The target is a bacterial PadR-like protein, from a family of DNA-binding transcriptional regulators.

Target sequence: MATKALIAASTKPMVLSILSYGENYGYNIIQEVERMSGGELQWTDAMLYPVLKRMEKEKLISSRWVKTESGRKRKYYKITDTGRAKLTEEKTQWLNVNTIFESLWGNQDRLSLTEIQIPIQ

The site is almost entirely helical. It takes in the target's N-terminal stretch from Thr3 to Lys12, a patch formed by Met47, Val51 and Arg54, and a helical surface running from Glu90 to Trp105.

The starting design is a 71-residue minibinder: SEARRRLAPALVNFFRSAFEELGPEAFGPEFVRLARRFMRDAEAGRLSERELSETFKAIIRTLMREEAEAQ

This is the structural model for those sequences.
Amino acid sequence: MATKALIAASTKPMVLSILSYGENYGYNIIQEVERMSGGELQWTDAMLYPVLKRMEKEKLISSRWVKTESGRKRKYYKITDTGRAKLTEEKTQWLNVNTIFESLWGNQDRLSLTEIQIPIQ
Amino acid sequence: SEARRRLAPALVNFFRSAFEELGPEAFGPEFVRLARRFMRDAEAGRLSERELSETFKAIIRTLMREEAEAQ
């Protein structure tokens, strides 16, 4: 079972990874996180939107409003160049952390870190 | 060492990210105290590679214990 800290620490890299494949919106980001994590990460709107707001404030992502065919507006998010550099850094840091978790729990008891796919480039 | 220079920022970022996402109040008090001290010591260059690894593991064990007690 993943610890609270491990789940929390994966949030920013997961959002950046999803957005590295293209612009996306909140509902779809939640679905992609669940799929990429093998069901380990089931985010809610209440959890996700403060994260997106903070990442936008940090200039890791940007957003724009887009009118849908129904006339409703949907907020799309896009990774910035700063966000791409951060994603590369996060992957490197995550690999170092994973090595320590492997030594802590052994291979048979290892957290499912490999189920959280963080595509780098 | 090269390993220490690589490891210290990664371990600090782990705790920093956890606190940014959930806030320190989401965690038990011993974990928060130990993690904050660790981040200060690691950023100041006061911990060797072995100390970084062993202290990080001890803090994670504290986290797991506090999570189990809260269930």
């Amino acid at each position: 079972m993943a610890t609270k800290a491990l789940i929390a620490a994966s949030t920013k890299p997961m959002v950046l990874s999803i957005l590295s494949y293209g612009e996306n919106y909140g509902y779809n980001i939640i679905q992609e996180v669940e799929r990429m994590s093998g069901g380990e990460l089931q985010w809610t709107d209440a959890m996700l939107y403060p994260v997106l707001k903070r990442m936008e404030k940090e200039k890791l992502i940007s957003s724009r409003w887009v009118k849908t065919e129904s006339g409703r507006k949907r907020k799309y998010y896009k990774i910035t160049d700063t966000g791409r550099a951060k994603l590369t850094e996060e992957k490197t840091q995550w690999l170092n952390v994973n090595t320590i978790f492997e030594s802590l729990w052994g291979n048979q008891d290892r957290l499912s870190l490999t189920e959280i796919q963080i595509p780098i480039q | 060492s090269e390993a220490r220079r690589r490891l210290a920022p990664a371990l600090v970022n782990f705790f920093r990210s956890a606190f940014e996402e959930l806030g320190p109040e989401a965690f038990g008090p011993e974990f928060v105290r130990l993690a904050r001290r660790f981040m200060r010591d690691a950023e100041a260059g006061r911990l060797s590679e072995r100390e970084l690894s062993e202290t990080f593991k001890a803090i994670i064990r504290t986290l797991m214990r506090e999570e189990a007690e809260a269930q």

All structures and outcomes here come from computation, with nothing measured in the lab. Each mutant is built on, and compared with, the best design so far, called the reference.

Q: What happens when binder phenylalanine 27, in a loop, goes to tyrosine?

A: Predicted affinity rises. The starting design has no reliable placement on the target, whereas the mutant docks with Tyr27 against the target's Lys4 and Ala5. Tyrosine keeps the ring and adds a hydroxyl, which may suit a partly exposed spot beside a lysine, though there are no earlier contacts to compare. This mutant becomes the reference.

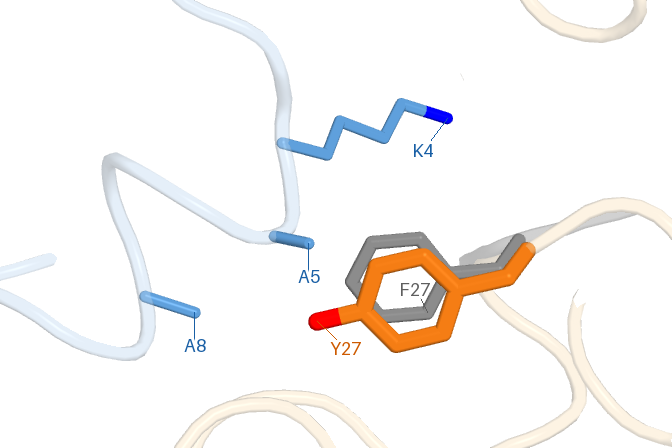
Phenylalanine 27 to tyrosine near Lys4, Ala5 and Ala8, with the old side chain gray, the new one orange and target residues blue. Only one of the repeated predictions is pictured each time, with dashes for its possible hydrogen bonds; the text counts only contacts that most of the models share.

Q: What about methionine 64 to isoleucine, in the binder's third helix?

A: The ranking hardly moves. Met64 rests against the target's Trp105, while the shorter, branched isoleucine only grazes Trp105 and Thr3. Binder Leu22 also picks up target Lys4. The methionine's contact seems dispensable, but the reference stays as it is.

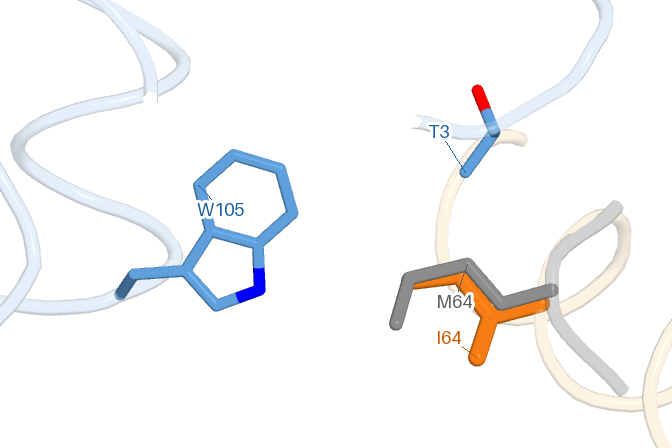
Methionine 64 to isoleucine, with target Thr3 and Trp105.

Q: How does leucine 22 to phenylalanine, in the first helix, fare?

A: It is predicted to impair binding. Leu22 sits against the target's Ala8, and with phenylalanine there the binder no longer docks convincingly. A rigid ring may be too bulky for such a close approach to the target helix. Leucine stays.

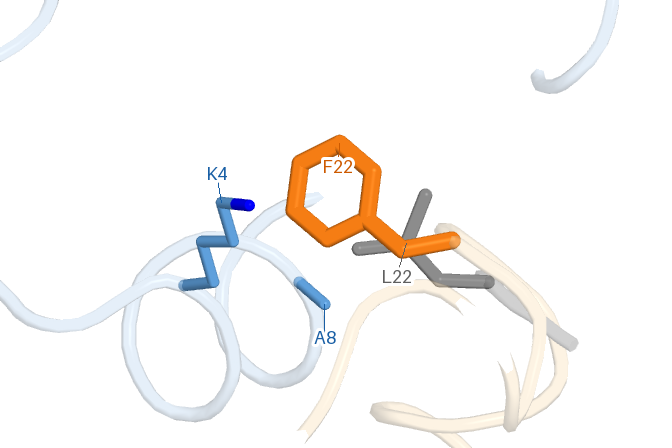
Leucine 22 to phenylalanine, with target Lys4 and Ala8.

Q: And its neighbor, glutamate 21 to valine?

A: The modelled interface improves. Glu21 touches the target's Ala8 and forms a salt bridge with Arg54. Valine gives up the bridge, keeps Ala8 and adds Val51. Alongside it, binder Glu20 gains a backbone hydrogen bond to Arg54, and Leu22 reaches Lys4. A compact nonpolar group apparently suits the Ala8 and Val51 surface better than a charge does. Val21 joins Tyr27 in the reference.

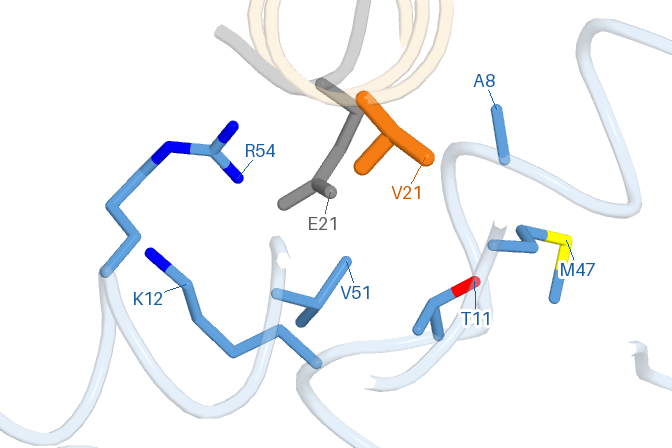
Glutamate 21 to valine, with target Ala8, Thr11, Lys12, Met47, Val51 and Arg54.

Q: What does glutamate 30 to aspartate do in the second helix?

A: Predicted affinity is essentially unchanged. Neither side chain keeps up a contact with the target, so shortening it while retaining the charge has little to act on. The mutation is not kept.

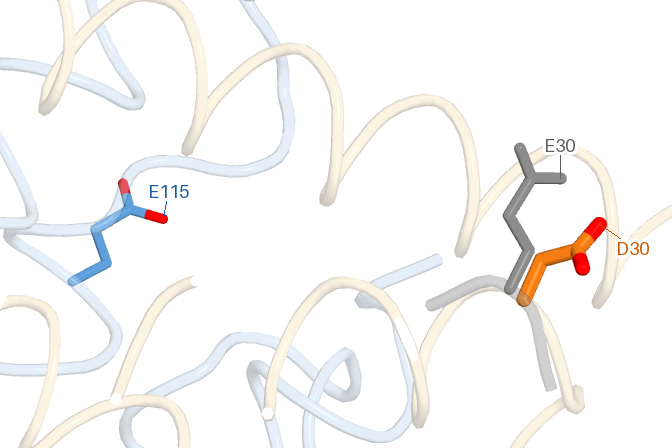
Glutamate 30 to aspartate, with target Glu115.

Q: What comes of leucine 63 to phenylalanine, in the third helix?

A: This mutant ranks worse. Leu63 leans on the target's Thr3, and phenylalanine spreads across Thr3, Lys4 and Ala5. Binder Glu67, however, loses its contact with Thr3 and its hydrogen bond to the Lys4 backbone, forming a salt bridge with Lys4 instead. The ring may be covering backbone groups that favor a polar partner. The reference keeps leucine.

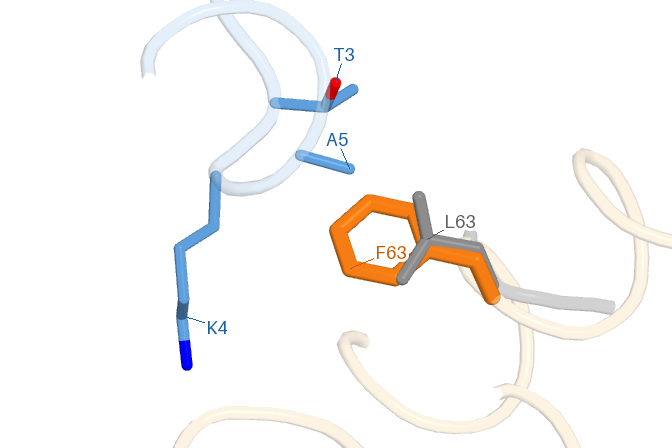
Leucine 63 to phenylalanine, with target Thr3, Lys4 and Ala5.

Q: One position back, what about threonine 62 to alanine?

A: There is no clear predicted gain or loss. Neither residue engages the target consistently. Elsewhere, binder Leu63 gains target Ala5, Leu11 slips off target Val97, and Asn13 loses its hydrogen bond to target Glu90, with little net effect. Threonine remains.

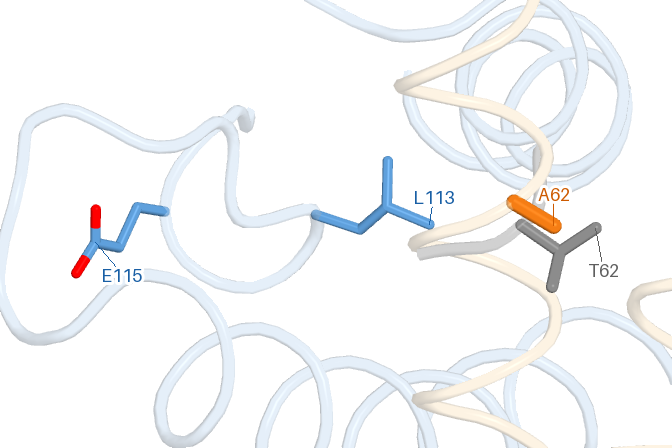
Threonine 62 to alanine, with target Leu113 and Glu115.

Q: How does the first helix respond to asparagine 13 to aspartate?

A: Predicted affinity falls. Asn13 hydrogen-bonds to the target's Glu90 and Gln93. Aspartate still lies against Gln93, but it loses those bonds and brings a negative charge close to Glu90. The contact between binder Leu11 and target Val97 goes too. The two side chains are nearly the same shape, so repulsion and the missing hydrogen-bond donor are the likely causes. Asn13 stays.

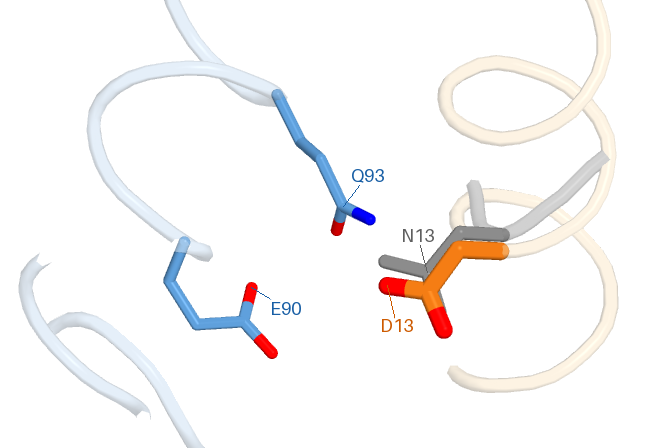
Asparagine 13 to aspartate, with target Glu90 and Gln93.

Q: What about proline 9 to valine, a turn earlier in that helix?

A: The mutant ranks level with the reference. Proline and valine both just brush the target's Gln93. Binder Leu7 and Leu11 lose their contacts with target Ile100 and Val97, respectively, at no evident cost. The mutation is left behind.

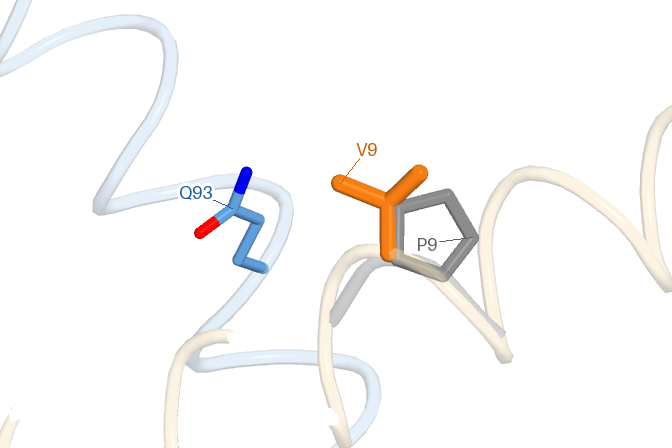
Proline 9 to valine, with target Gln93.

Q: What happens with glutamate 67 to isoleucine, near the end of the third helix?

A: The result is a large predicted loss. Glu67 lies against the target's Thr3 and accepts a hydrogen bond from the backbone of Lys4. Isoleucine cannot make that bond and hardly reaches Thr3. Binder Leu63 also comes away from Thr3, and Leu11 from Val97. In this reference, Glu67 seems to tether the third helix to the target's N-terminal stretch, and it is retained.

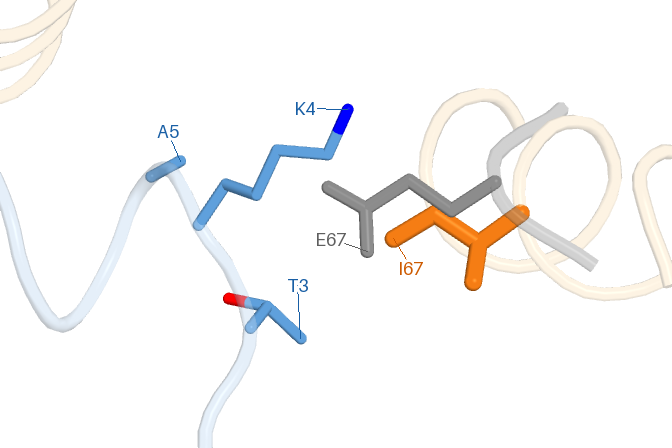
Glutamate 67 to isoleucine, with target Thr3, Lys4 and Ala5.

Q: Back in the first helix, how does alanine 10 to leucine do?

A: The modelled interface deteriorates sharply. Ala10 fits against the target's Gln93, and the leucine mutant has no dependable docked position. The helices probably pass too close here to admit a larger side chain. Alanine stays.

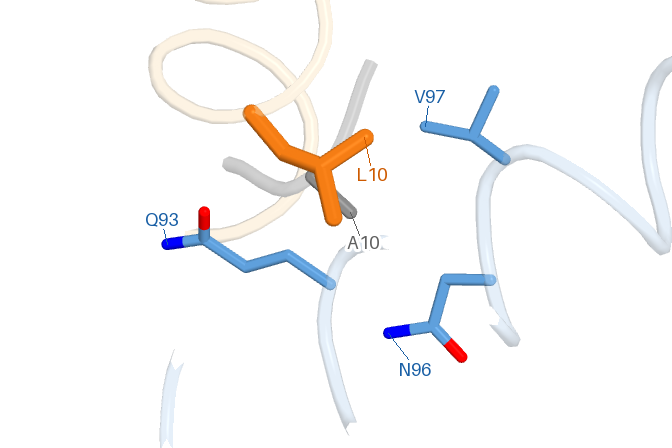
Alanine 10 to leucine, with target Gln93, Asn96 and Val97.

Q: What about glutamate 67 to lysine?

A: The mutant ranks worse. The Thr3 contact and the bond to the Lys4 backbone disappear, leaving lysine only a glancing touch on the target's Ala2, and binder Leu11 again leaves Val97. Like isoleucine, lysine cannot accept a backbone hydrogen bond, though the contacts do not show why it costs less. The reference is unchanged.

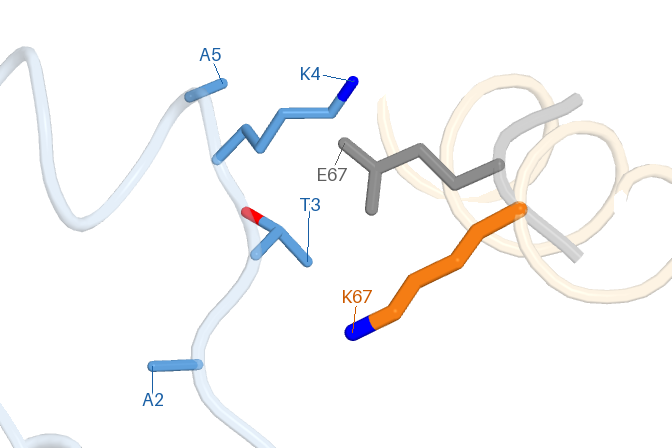
Glutamate 67 to lysine, with target Ala2, Thr3, Lys4 and Ala5.

Q: What is the effect of threonine 55 to arginine, in the third helix?

A: Predicted binding stays about where it was. Threonine has no lasting contact with the target, and arginine finds none despite its length and charge. Thr55 is kept.

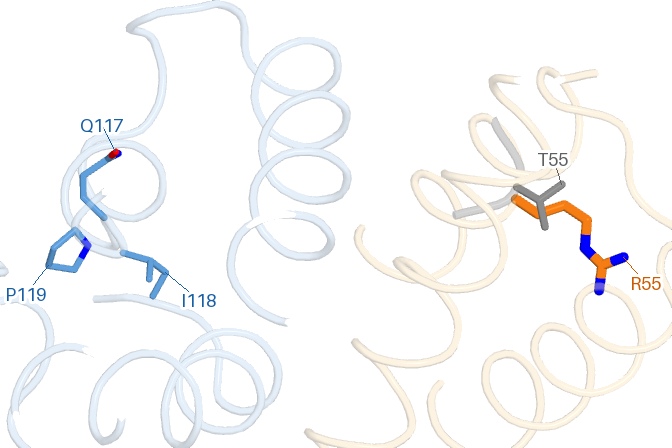
Threonine 55 to arginine, with target Gln117, Ile118 and Pro119.

Q: How does leucine 63 to glutamate turn out?

A: Predicted affinity rises steeply. Where leucine only leans on the target's Thr3, glutamate lies against Thr3 and Ala5 and hydrogen-bonds to Thr3 and to the backbone of Lys4 and Ala5. These residues sit at the start of a target helix, where backbone NH groups lack their usual partners and a negative charge is generally favorable. Glu63 appears to cap that helix end. Binder Leu11 loses Val97 here too, so that contact is a poor guide to outcome. The reference now carries Val21, Tyr27 and Glu63.

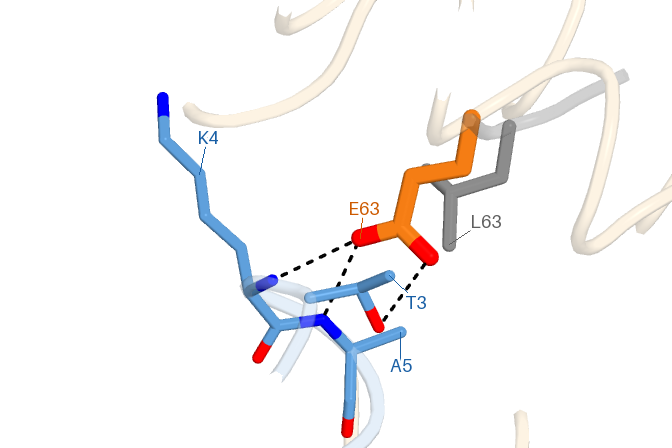
Leucine 63 to glutamate, with target Thr3, Lys4 and Ala5.

Q: What does serine 17 to glycine do in the first helix?

A: The ranking holds steady. Ser17 nestles against the target's Ala9, while glycine only skims Ala8 and Ala9. The serine side chain seems to contribute little, but removing it gains nothing, and it stays.

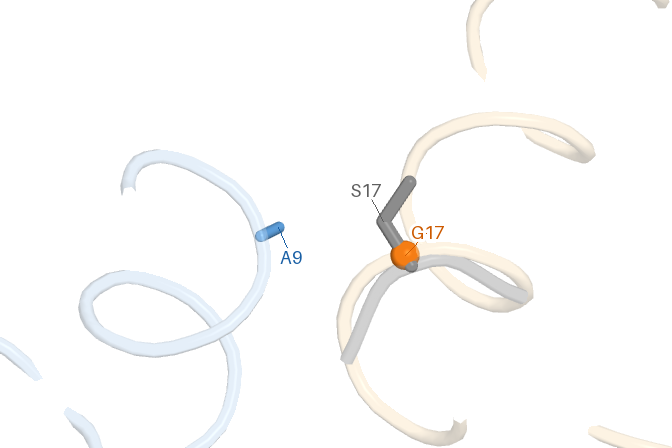
Serine 17 to glycine, with target Ala8 and Ala9.

Q: And glutamate 63 to lysine?

A: This is predicted to impair binding severely. Glutamate's hydrogen bonds to Thr3 and the nearby backbone vanish, and lysine makes no stable contact. Binder Glu67 also stops resting on target Lys4. New contacts, from binder Glu20 to Arg54 and from Met64 to Thr3 and Trp105, do not compensate. That fits the capping idea, since a positively charged donor is a poor partner for backbone NH groups. Glu63 stays.

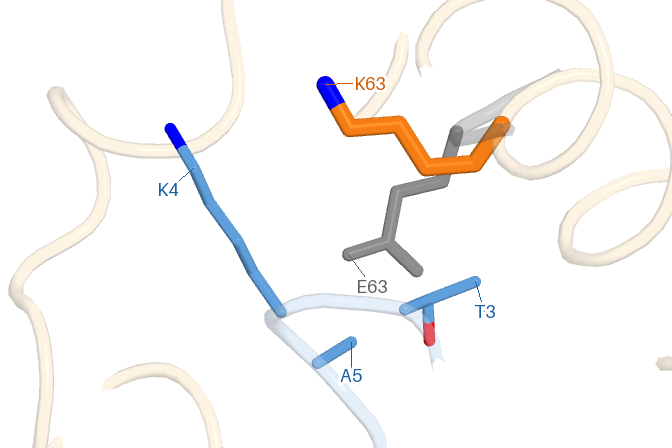
Glutamate 63 to lysine, with target Thr3, Lys4 and Ala5.

Q: What about glutamate 63 to aspartate?

A: The modelled interface deteriorates. Of glutamate's contacts with the target's Thr3, Lys4 and Ala5, aspartate keeps only the hydrogen bond to the Ala5 backbone, and binder Glu67 no longer lies against Thr3 and Lys4. The charge is the same but the chain is a carbon shorter, so reach seems to matter too. The reference keeps glutamate.

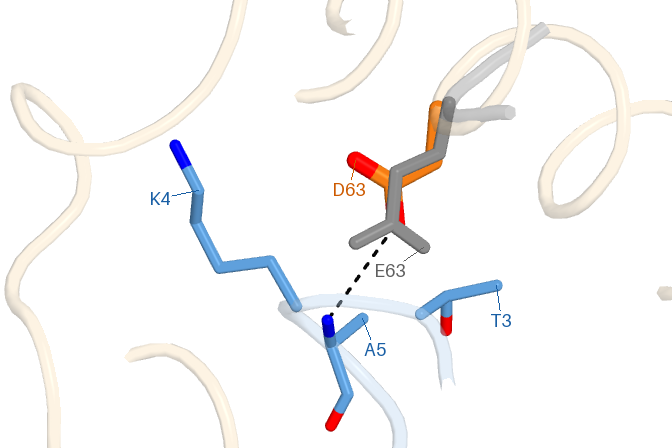
Glutamate 63 to aspartate, with target Thr3, Lys4 and Ala5.

Q: How does glutamate 67 to glycine compare?

A: Predicted affinity shows no real change. Glycine gives up Glu67's contacts with the target's Thr3 and Lys4, including the bond to the Lys4 backbone, while binder Met64 gains Thr3. Isoleucine and lysine were costly here, but both were tried alongside Leu63. With Glu63 now bonding to the same backbone, Glu67 may be redundant. Glycine could also simply be easier to accommodate, and these mutants cannot separate the two explanations. Glu67 is retained.

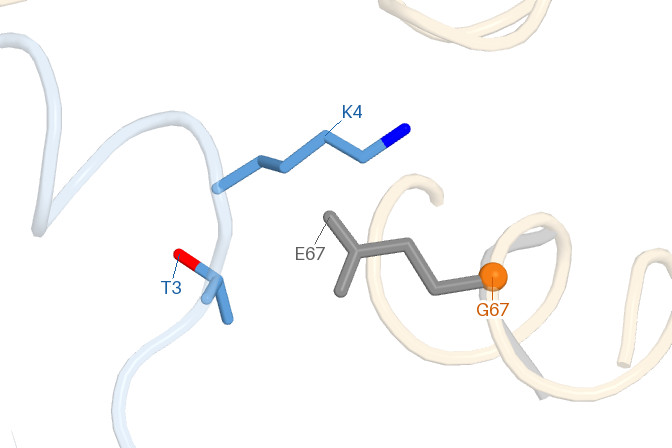
Glutamate 67 to glycine, with target Thr3 and Lys4.

Q: What happens with alanine 10 to glycine?

A: It ranks about the same. Alanine's contact with the target's Gln93 becomes a light touch on Gln93 and Val97. Binder Arg6 gains a backbone hydrogen bond to Asn96, Leu11 regains Val97, and Glu67 leaves Thr3. Taken with the leucine mutant, this suggests that position 10 mainly needs to be small. The reference keeps alanine.

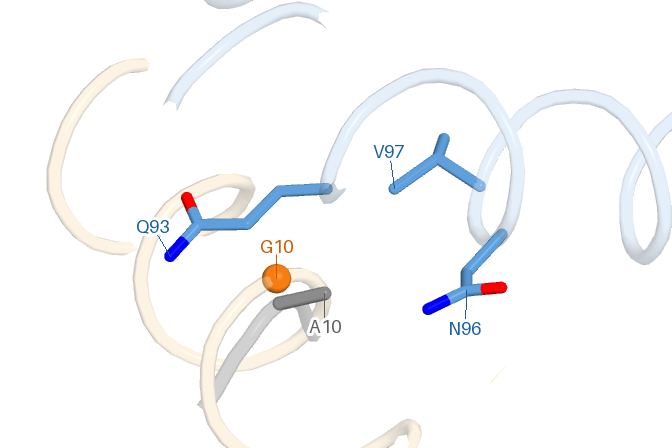
Alanine 10 to glycine, with target Gln93, Asn96 and Val97.

The best design overall combines phenylalanine 27 to tyrosine, glutamate 21 to valine and leucine 63 to glutamate. It ranks far better than the start, and its interface is predicted with confidence.

Final sequence: SEARRRLAPALVNFFRSAFEVLGPEAYGPEFVRLARRFMRDAEAGRLSERELSETFKAIIRTEMREEAEAQ

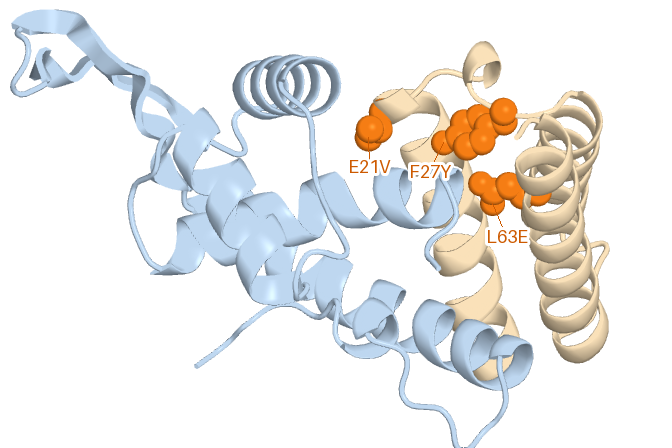
The whole final complex, with the target pale blue, the binder pale orange and the side chains that differ from the start as orange spheres.

So what does this target want from a binder? Above all, the predictions favor a glutamate at binder position 63, long enough to hydrogen-bond with the target's Thr3 and the backbone of Lys4 and Ala5. Glu67 supports it and seems to matter more when position 63 is nonpolar. They also favor tyrosine at 27 against Lys4 and Ala5, valine at 21 against Ala8 and Val51, and leucine at 22 beside Ala8. Facing Gln93, they favor a small residue at 10 and a neutral amide at 13.

The modelled interface also has a hydrophobic center. Binder Phe14 meets the target's Ala5, Leu6, Ala9, Val97 and Phe101, while Leu11, Phe56, Lys57, Ile60 and Arg61 together cover Ile100, Phe101 and Leu104. None of these binder positions was mutated, so their importance is inferred from the structure alone.

The predictions disfavor added bulk at 10 or 22, a negative charge at 13 near the target's Glu90, lysine or an aromatic ring at 63, and isoleucine or lysine at 67, at least beside Leu63. The mutations tried away from the interface, at 30, 55 and 62, bring no predicted benefit.